User: A tyrosine sits amid the helical binding site of my target, a DUF1844 domain-containing protein from Actinomycetota.

Target: MTTADSHPFSTGPEPDDSQLEESMEALAEARRRLAEVPAEVVVVNHAMGLYELAAIHLTASPPDLAAAALSIDALACLVDGLGDRLGPDAAVLGDALSNIRLAFVQIKG

Starting minibinder: SEKEIKRIILKGYLKLAKAFKKSKKKFIKEFKEKYGDDAEKELSIEVFIIFGPFRGSKELINILKN

Structure prediction before any mutation:
Amino acid sequence: MTTADSHPFSTGPEPDDSQLEESMEALAEARRRLAEVPAEVVVVNHAMGLYELAAIHLTASPPDLAAAALSIDALACLVDGLGDRLGPDAAVLGDALSNIRLAFVQIKG
Amino acid sequence: SEKEIKRIILKGYLKLAKAFKKSKKKFIKEFKEKYGDDAEKELSIEVFIIFGPFRGSKELINILKN
């Protein structure tokens, strides 16, 4: 079974011009469709990743408070700086920020 | 306690996960309406870029529950 480095657009062991052309066209089409995705959707998804990063560092043994603080501060910058520009998920991100801050404070003492 | 801290983090994370699933479902529905069902085969790249960071959440949920 091929590994994770077998890319969606990779060709088989013996590619021909037709297979390569199809892969390049698929990539170009995906890029065009991605340009149509509302930017706030992508930004919110990355903000959720910052929550995950903070949670990882807070639950490490021992907790890495410096890394968690950086992650939380990055999330806070997005929530506070962008506000309603984050779209309908802005409120849930704000709630999540409050929860991860509470966890941080309880660990720090 | 460590268990209480994990519960606080999990509570916030589950709210995010619910919102994420709702957003993903809406995106897929709208994509099918715009490009047709046959185009759904190509969604894996878009889904990865838009929702990929959240894909690792199963492992985090296990950590937070235990």

Reply: That is the target's Tyr51. Every structure and outcome here reflects a computed view of the interface, not an experiment.

User: The binder's first helix has Glu4 grazing target Gln106, and Ile5 against Gln106 and Ile107. True or false: Glu4Ser/Ile5Val strengthens binding.

Reply: False; predicted binding is essentially unchanged. Ser4 still grazes Gln106 and Val5 meets target Ala103 and Ile107, so smaller side chains seem tolerated. The starting sequence remains the working design.

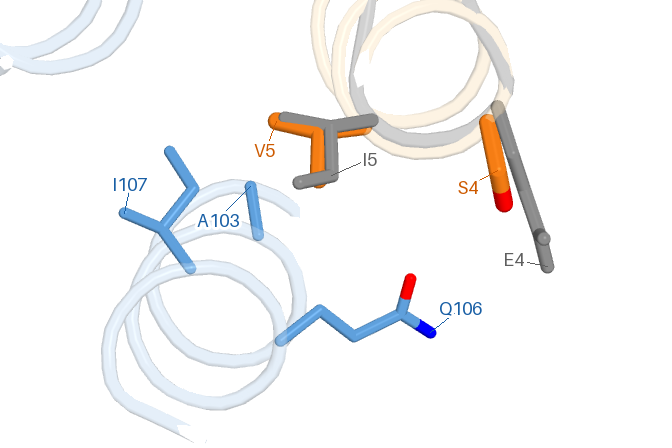
Glu4Ser/Ile5Val by target Ala103, Gln106 and Ile107, with old side chains gray, new ones orange and target residues blue. Each close-up shows one of several predicted models, with close polar atoms joined by dashes; some don't hold up in repeat predictions, and the text doesn't count them.

User: In that helix, Tyr13 lies against target Tyr51 and hydrogen-bonds to Glu52, while Phe31 rests on target Arg33. Does Tyr13Asp/Phe31His make a better binder?

Reply: Yes, in the prediction, and this becomes the working design. Asp13 keeps only a backbone hydrogen bond to Tyr51, and His31 hardly reaches Arg33. The second helix gains contact with target Ala26, Leu27 and Glu29, which may explain the gain, but neither mutation can be credited alone.

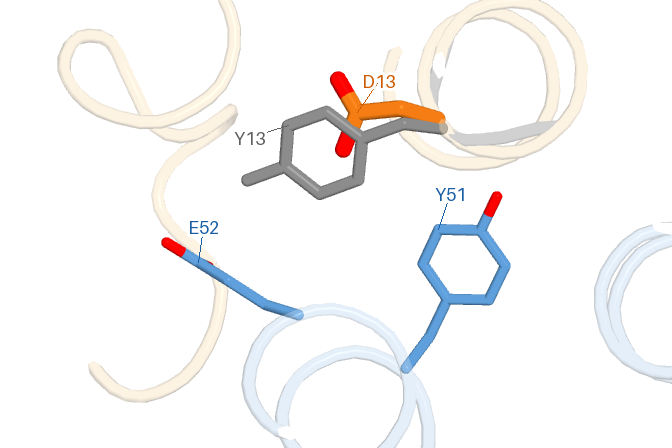
Tyr13Asp beside target Tyr51 and Glu52.

User: Binder loop residues Ala39 and Ser57 brush target Arg33 and Glu52, respectively. Is Ala39Gln/Ser57His harmful or helpful?

Reply: Very harmful, apparently: the prediction cannot place the mutant reliably. Larger side chains may disturb the loops, but there are no contacts to judge by.

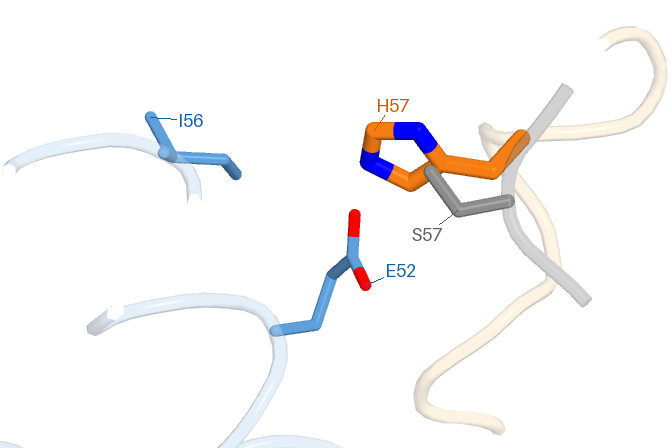
Ser57His near target Glu52 and Ile56.

User: Leu60, in the binder's third helix, touches target Ala55. How does Leu60Tyr affect recognition?

Reply: Predicted recognition suffers. Tyr60 leans on target Glu52 instead, and the second helix loses contacts with target Ala26, Glu29 and Arg33. The ring may be too bulky for leucine's place.

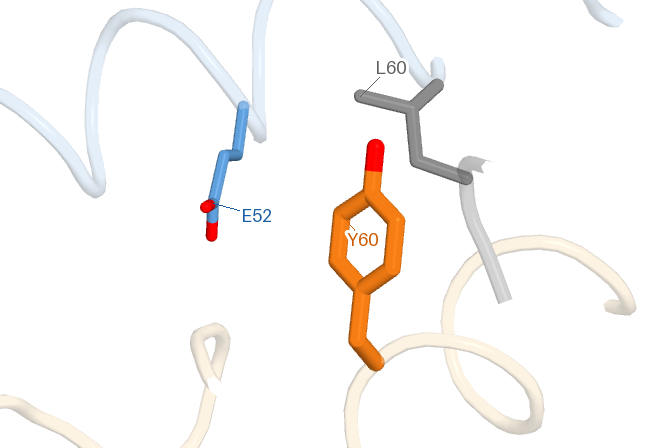
Leu60Tyr by target Glu52, with the old binder overlaid on the new pose.

User: Binder Asp13 has its backbone bond to Tyr51, while second-helix Lys41 salt-bridges target Glu22 and touches Ala26. True or false: Asp13Tyr/Lys41Glu strengthens binding.

Reply: True, predicted binding improves, and both mutations join the working design. Tyr13 again covers target Tyr51 and Glu52, hydrogen-bonding to the latter, while Glu41 has no stable partner. The restored ring plausibly helps, but its earlier removal also accompanied a gain, so its contribution is uncertain.

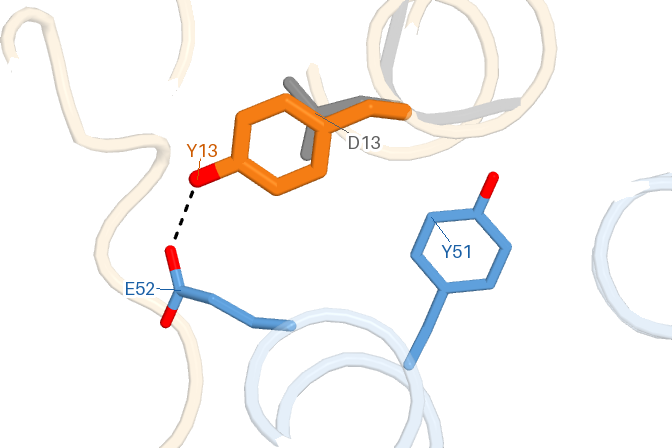
Asp13Tyr beside target Tyr51 and Glu52.

User: First-helix Ile9 nestles among target Tyr51, Ala55, Leu58, Ile100 and Ala103, and the binder's loop Gly56 makes a backbone hydrogen bond to Glu52. Does Ile9Phe/Gly56His make a better binder?

Reply: No, a far worse one is predicted, with no dependable bound arrangement. Phenylalanine may overfill the pocket, or the loop may need glycine's flexibility.

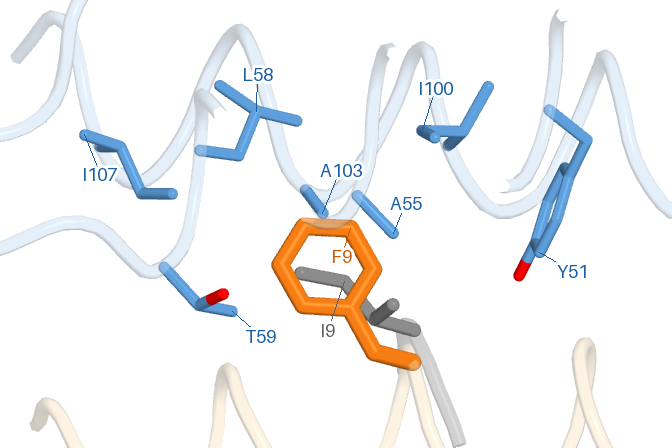
Ile9Phe among target Tyr51, Ala55, Leu58, Thr59, Ile100, Ala103 and Ile107.

User: Ile45, in the binder's second helix, covers target Ala26 and Ala30. Is Ile45Arg harmful or helpful?

Reply: Harmful, by the prediction. Arg45 finds no lasting contact, and binder Glu46 loses target Leu34. A long, charged side chain probably suits this small nonpolar patch poorly.

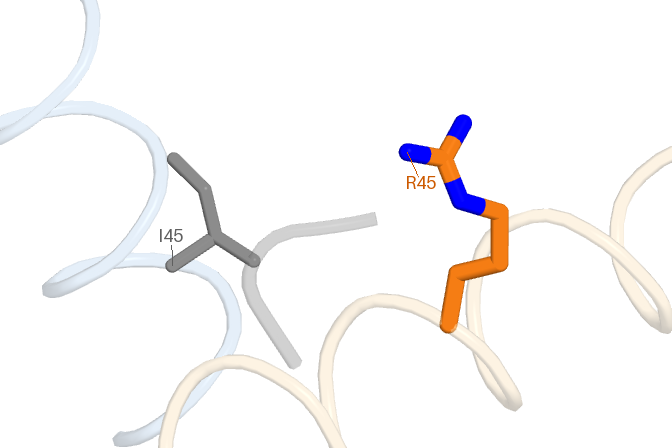
Ile45Arg, with the old binder overlaid on the new pose.

User: Second-helix Ile50 sits against target Leu34, Val37 and Val42, and third-helix Leu64 grazes target Thr59. What does Ile50Met/Leu64Val do to recognition?

Reply: Modelled recognition suffers greatly. Neither new residue holds a contact, and the binder shifts, losing the salt bridge from its Lys34 to target Glu36. Lost isoleucine packing is a plausible cause, though Leu64Val may contribute.

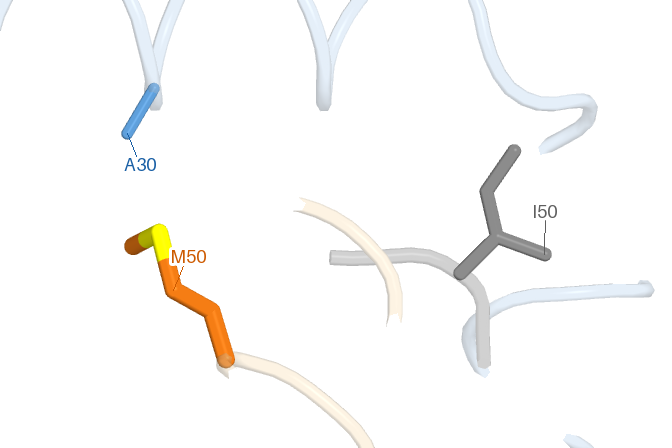
Ile50Met near target Ala30, with the old binder overlaid on the new pose.

User: The binder's loop Phe54 lies across target Met48, Gly49 and Glu52. True or false: Phe54Arg strengthens binding.

Reply: False; predicted binding weakens. Arg54 salt-bridges Glu52 and hydrogen-bonds to target Asn45, but leaves Gly49, and the second helix loses packing on target Ala30. The polar gains apparently cannot replace a flat ring over glycine.

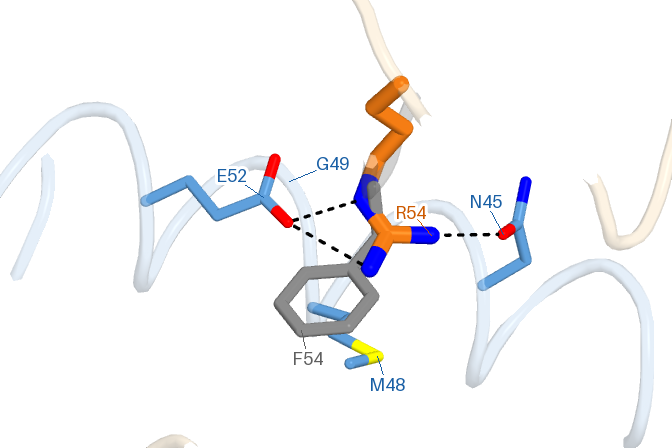
Phe54Arg with target Asn45, Met48, Gly49 and Glu52.

User: In the working design, Ser57 now has a backbone hydrogen bond to target Glu52. Does Ser57Lys make a better binder?

Reply: No, a worse one, as modelled. Despite its opposite charge, Lys57 merely skims Glu52, and the bond disappears. This loop position may prefer a small residue.

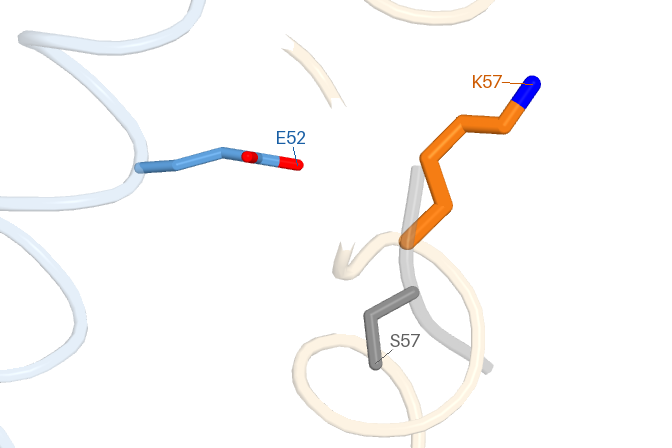
Ser57Lys beside target Glu52.

User: Arg55, in the same loop, also makes a backbone hydrogen bond to target Glu52. Is Arg55Leu harmful or helpful?

Reply: Helpful, the prediction suggests, and it is carried forward. Leu55 keeps the bond and also presses against Glu52, while binder Ile5 gains target Ala103. Leucine probably fits the nonpolar stem of the glutamate.

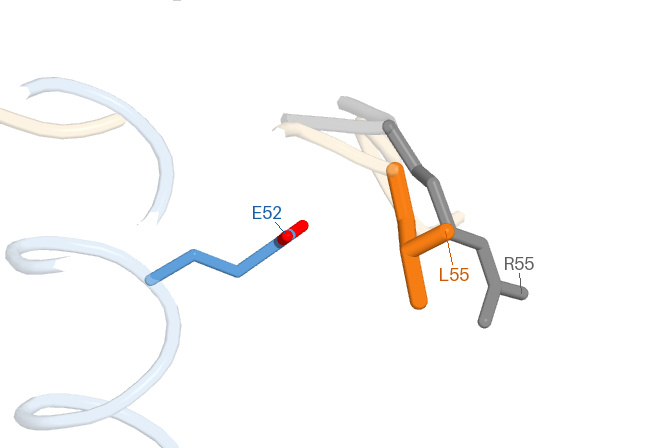
Arg55Leu beside target Glu52.

User: First-helix Phe20 touches target Asn45 and Met48. I wonder how Phe20His affects recognition.

Reply: Predicted recognition improves, so His20 enters the working design. It keeps only Met48, while binder Glu41 and Glu42 gain target Ala26, and Glu42 also Glu29. The smaller, more polar ring may let the second helix settle closer.

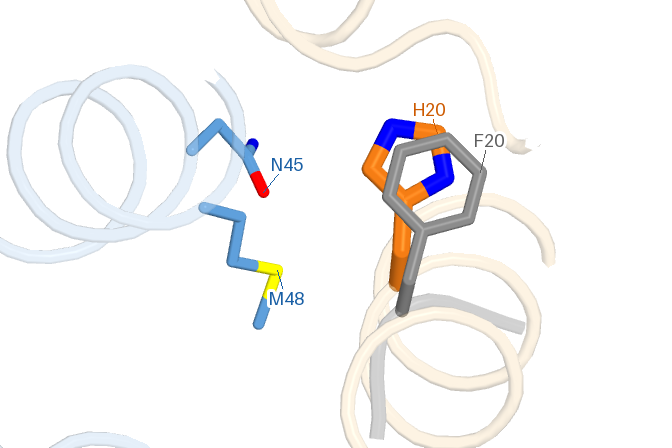
Phe20His near target Asn45 and Met48.

User: First-helix Ser23 grazes target Val41, and binder Phe54 still covers Met48, Gly49 and Glu52. True or false: Ser23Met/Phe54Tyr strengthens binding.

Reply: False; binding is expected to weaken. Met23 reaches target Val44 and Met48, and Tyr54 keeps the ring's partners, so local contacts don't explain it. Losses elsewhere might, including binder Ile50's backbone bond to target Asn45.

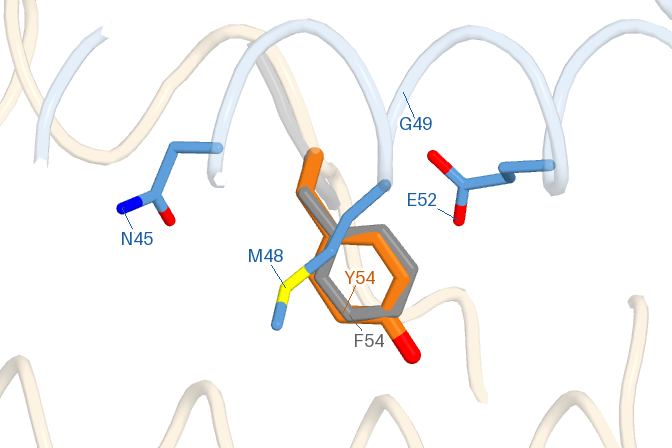
Phe54Tyr with target Asn45, Met48, Gly49 and Glu52.

User: Binder Ser57 is back to only brushing target Glu52. Does Ser57Arg make a better binder?

Reply: No, the predicted mutant is far worse. Arg57 reaches target Met48 and the binder shifts, separating its Leu16 from Tyr51 and its Lys34 from Glu36. As with histidine and lysine, bulk here seems unwelcome.

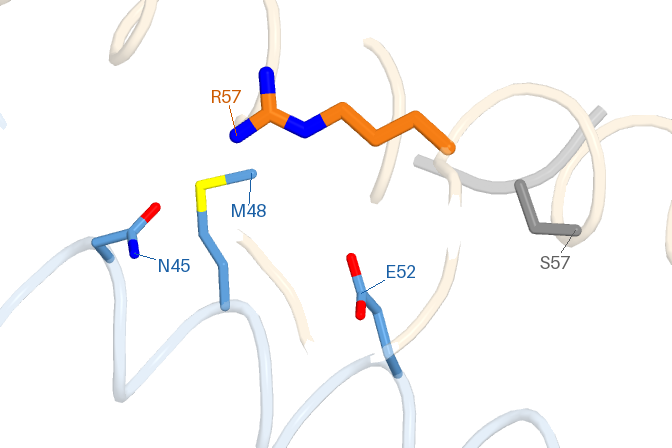
Ser57Arg near target Asn45, Met48 and Glu52.

User: First-helix Leu16 sits among target Met48, Tyr51, Val92, Leu93 and Ala96, with binder Phe54 over Met48, Gly49 and Glu52. Is Leu16Val/Phe54Ser harmful or helpful?

Reply: Very harmful, as computed. Val16 retains only Met48, and Ser54 scarcely reaches Glu52. Both probably leave nonpolar surface uncovered, though their shares cannot be separated.

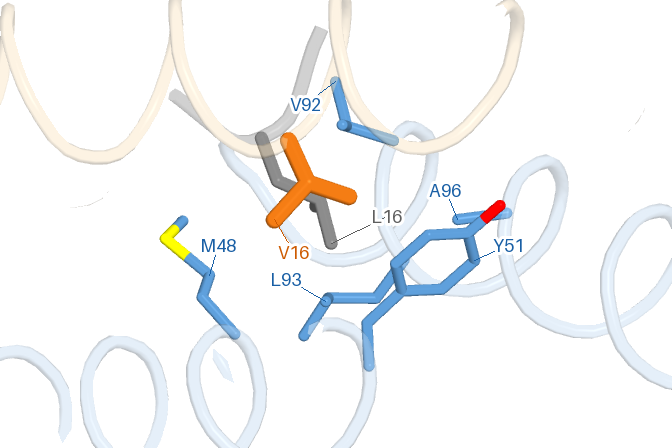
Leu16Val among target Met48, Tyr51, Val92, Leu93 and Ala96.

User: First-helix Phe27 lightly touches target Val37. What is the effect of Phe27Tyr on recognition?

Reply: Predicted recognition looks essentially the same, so Phe27 stays. Tyr27 rests on Val37 and target Arg33 gains polar partners, but binder Tyr35 loses its hydrogen bond to Glu36, and binder Leu16 loses Leu93. These changes may cancel.

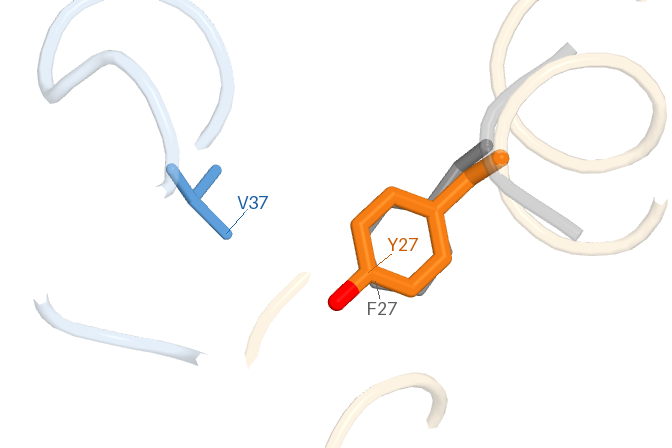
Phe27Tyr beside target Val37.

User: Which design comes out best overall?

Reply: The one carrying Phe20His/Phe31His/Lys41Glu/Arg55Leu, with Tyr13 restored. It is predicted to be far better than the start, with a confidently modelled interface.

Its sequence: SEKEIKRIILKGYLKLAKAHKKSKKKFIKEHKEKYGDDAEEELSIEVFIIFGPFLGSKELINILKN

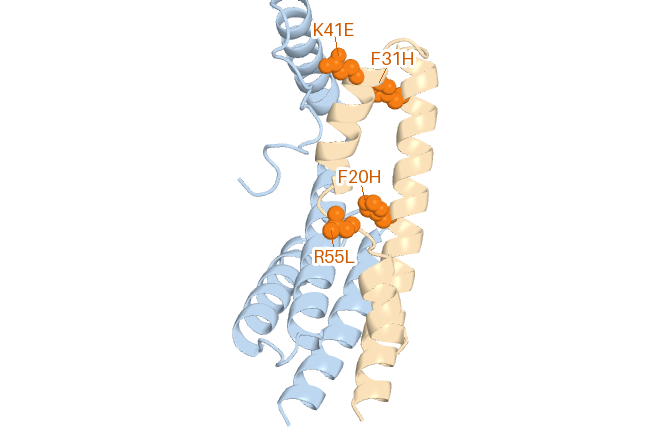
The final complex, target pale blue and binder pale orange, with side chains that differ from the start as orange spheres.

User: What does this target want from a binder?

Reply: The predictions favor a nonpolar first-helix face: Ile9 and Leu16 in the pockets flanking target Tyr51, supported by Ile5 and Ile8, with Tyr13 reaching target Glu52 and histidine at 20 on Met48. On the second helix, they favor branched nonpolar Ile45 and Ile50 against the target's alanines, leucines and valines. In the binder's loop, they favor Phe54 over target Gly49, Leu55 and Gly56 making backbone bonds to Glu52, and small Ser57.

They disfavor arginine at 45 or 54, long basic residues at 57 and tyrosine at 60. Paired mutations also caution against enlarging Ile9 or Gly56, shortening Leu16 or replacing Ile50. Around target Glu52, close packing and backbone bonds appear to count for more than opposite charge.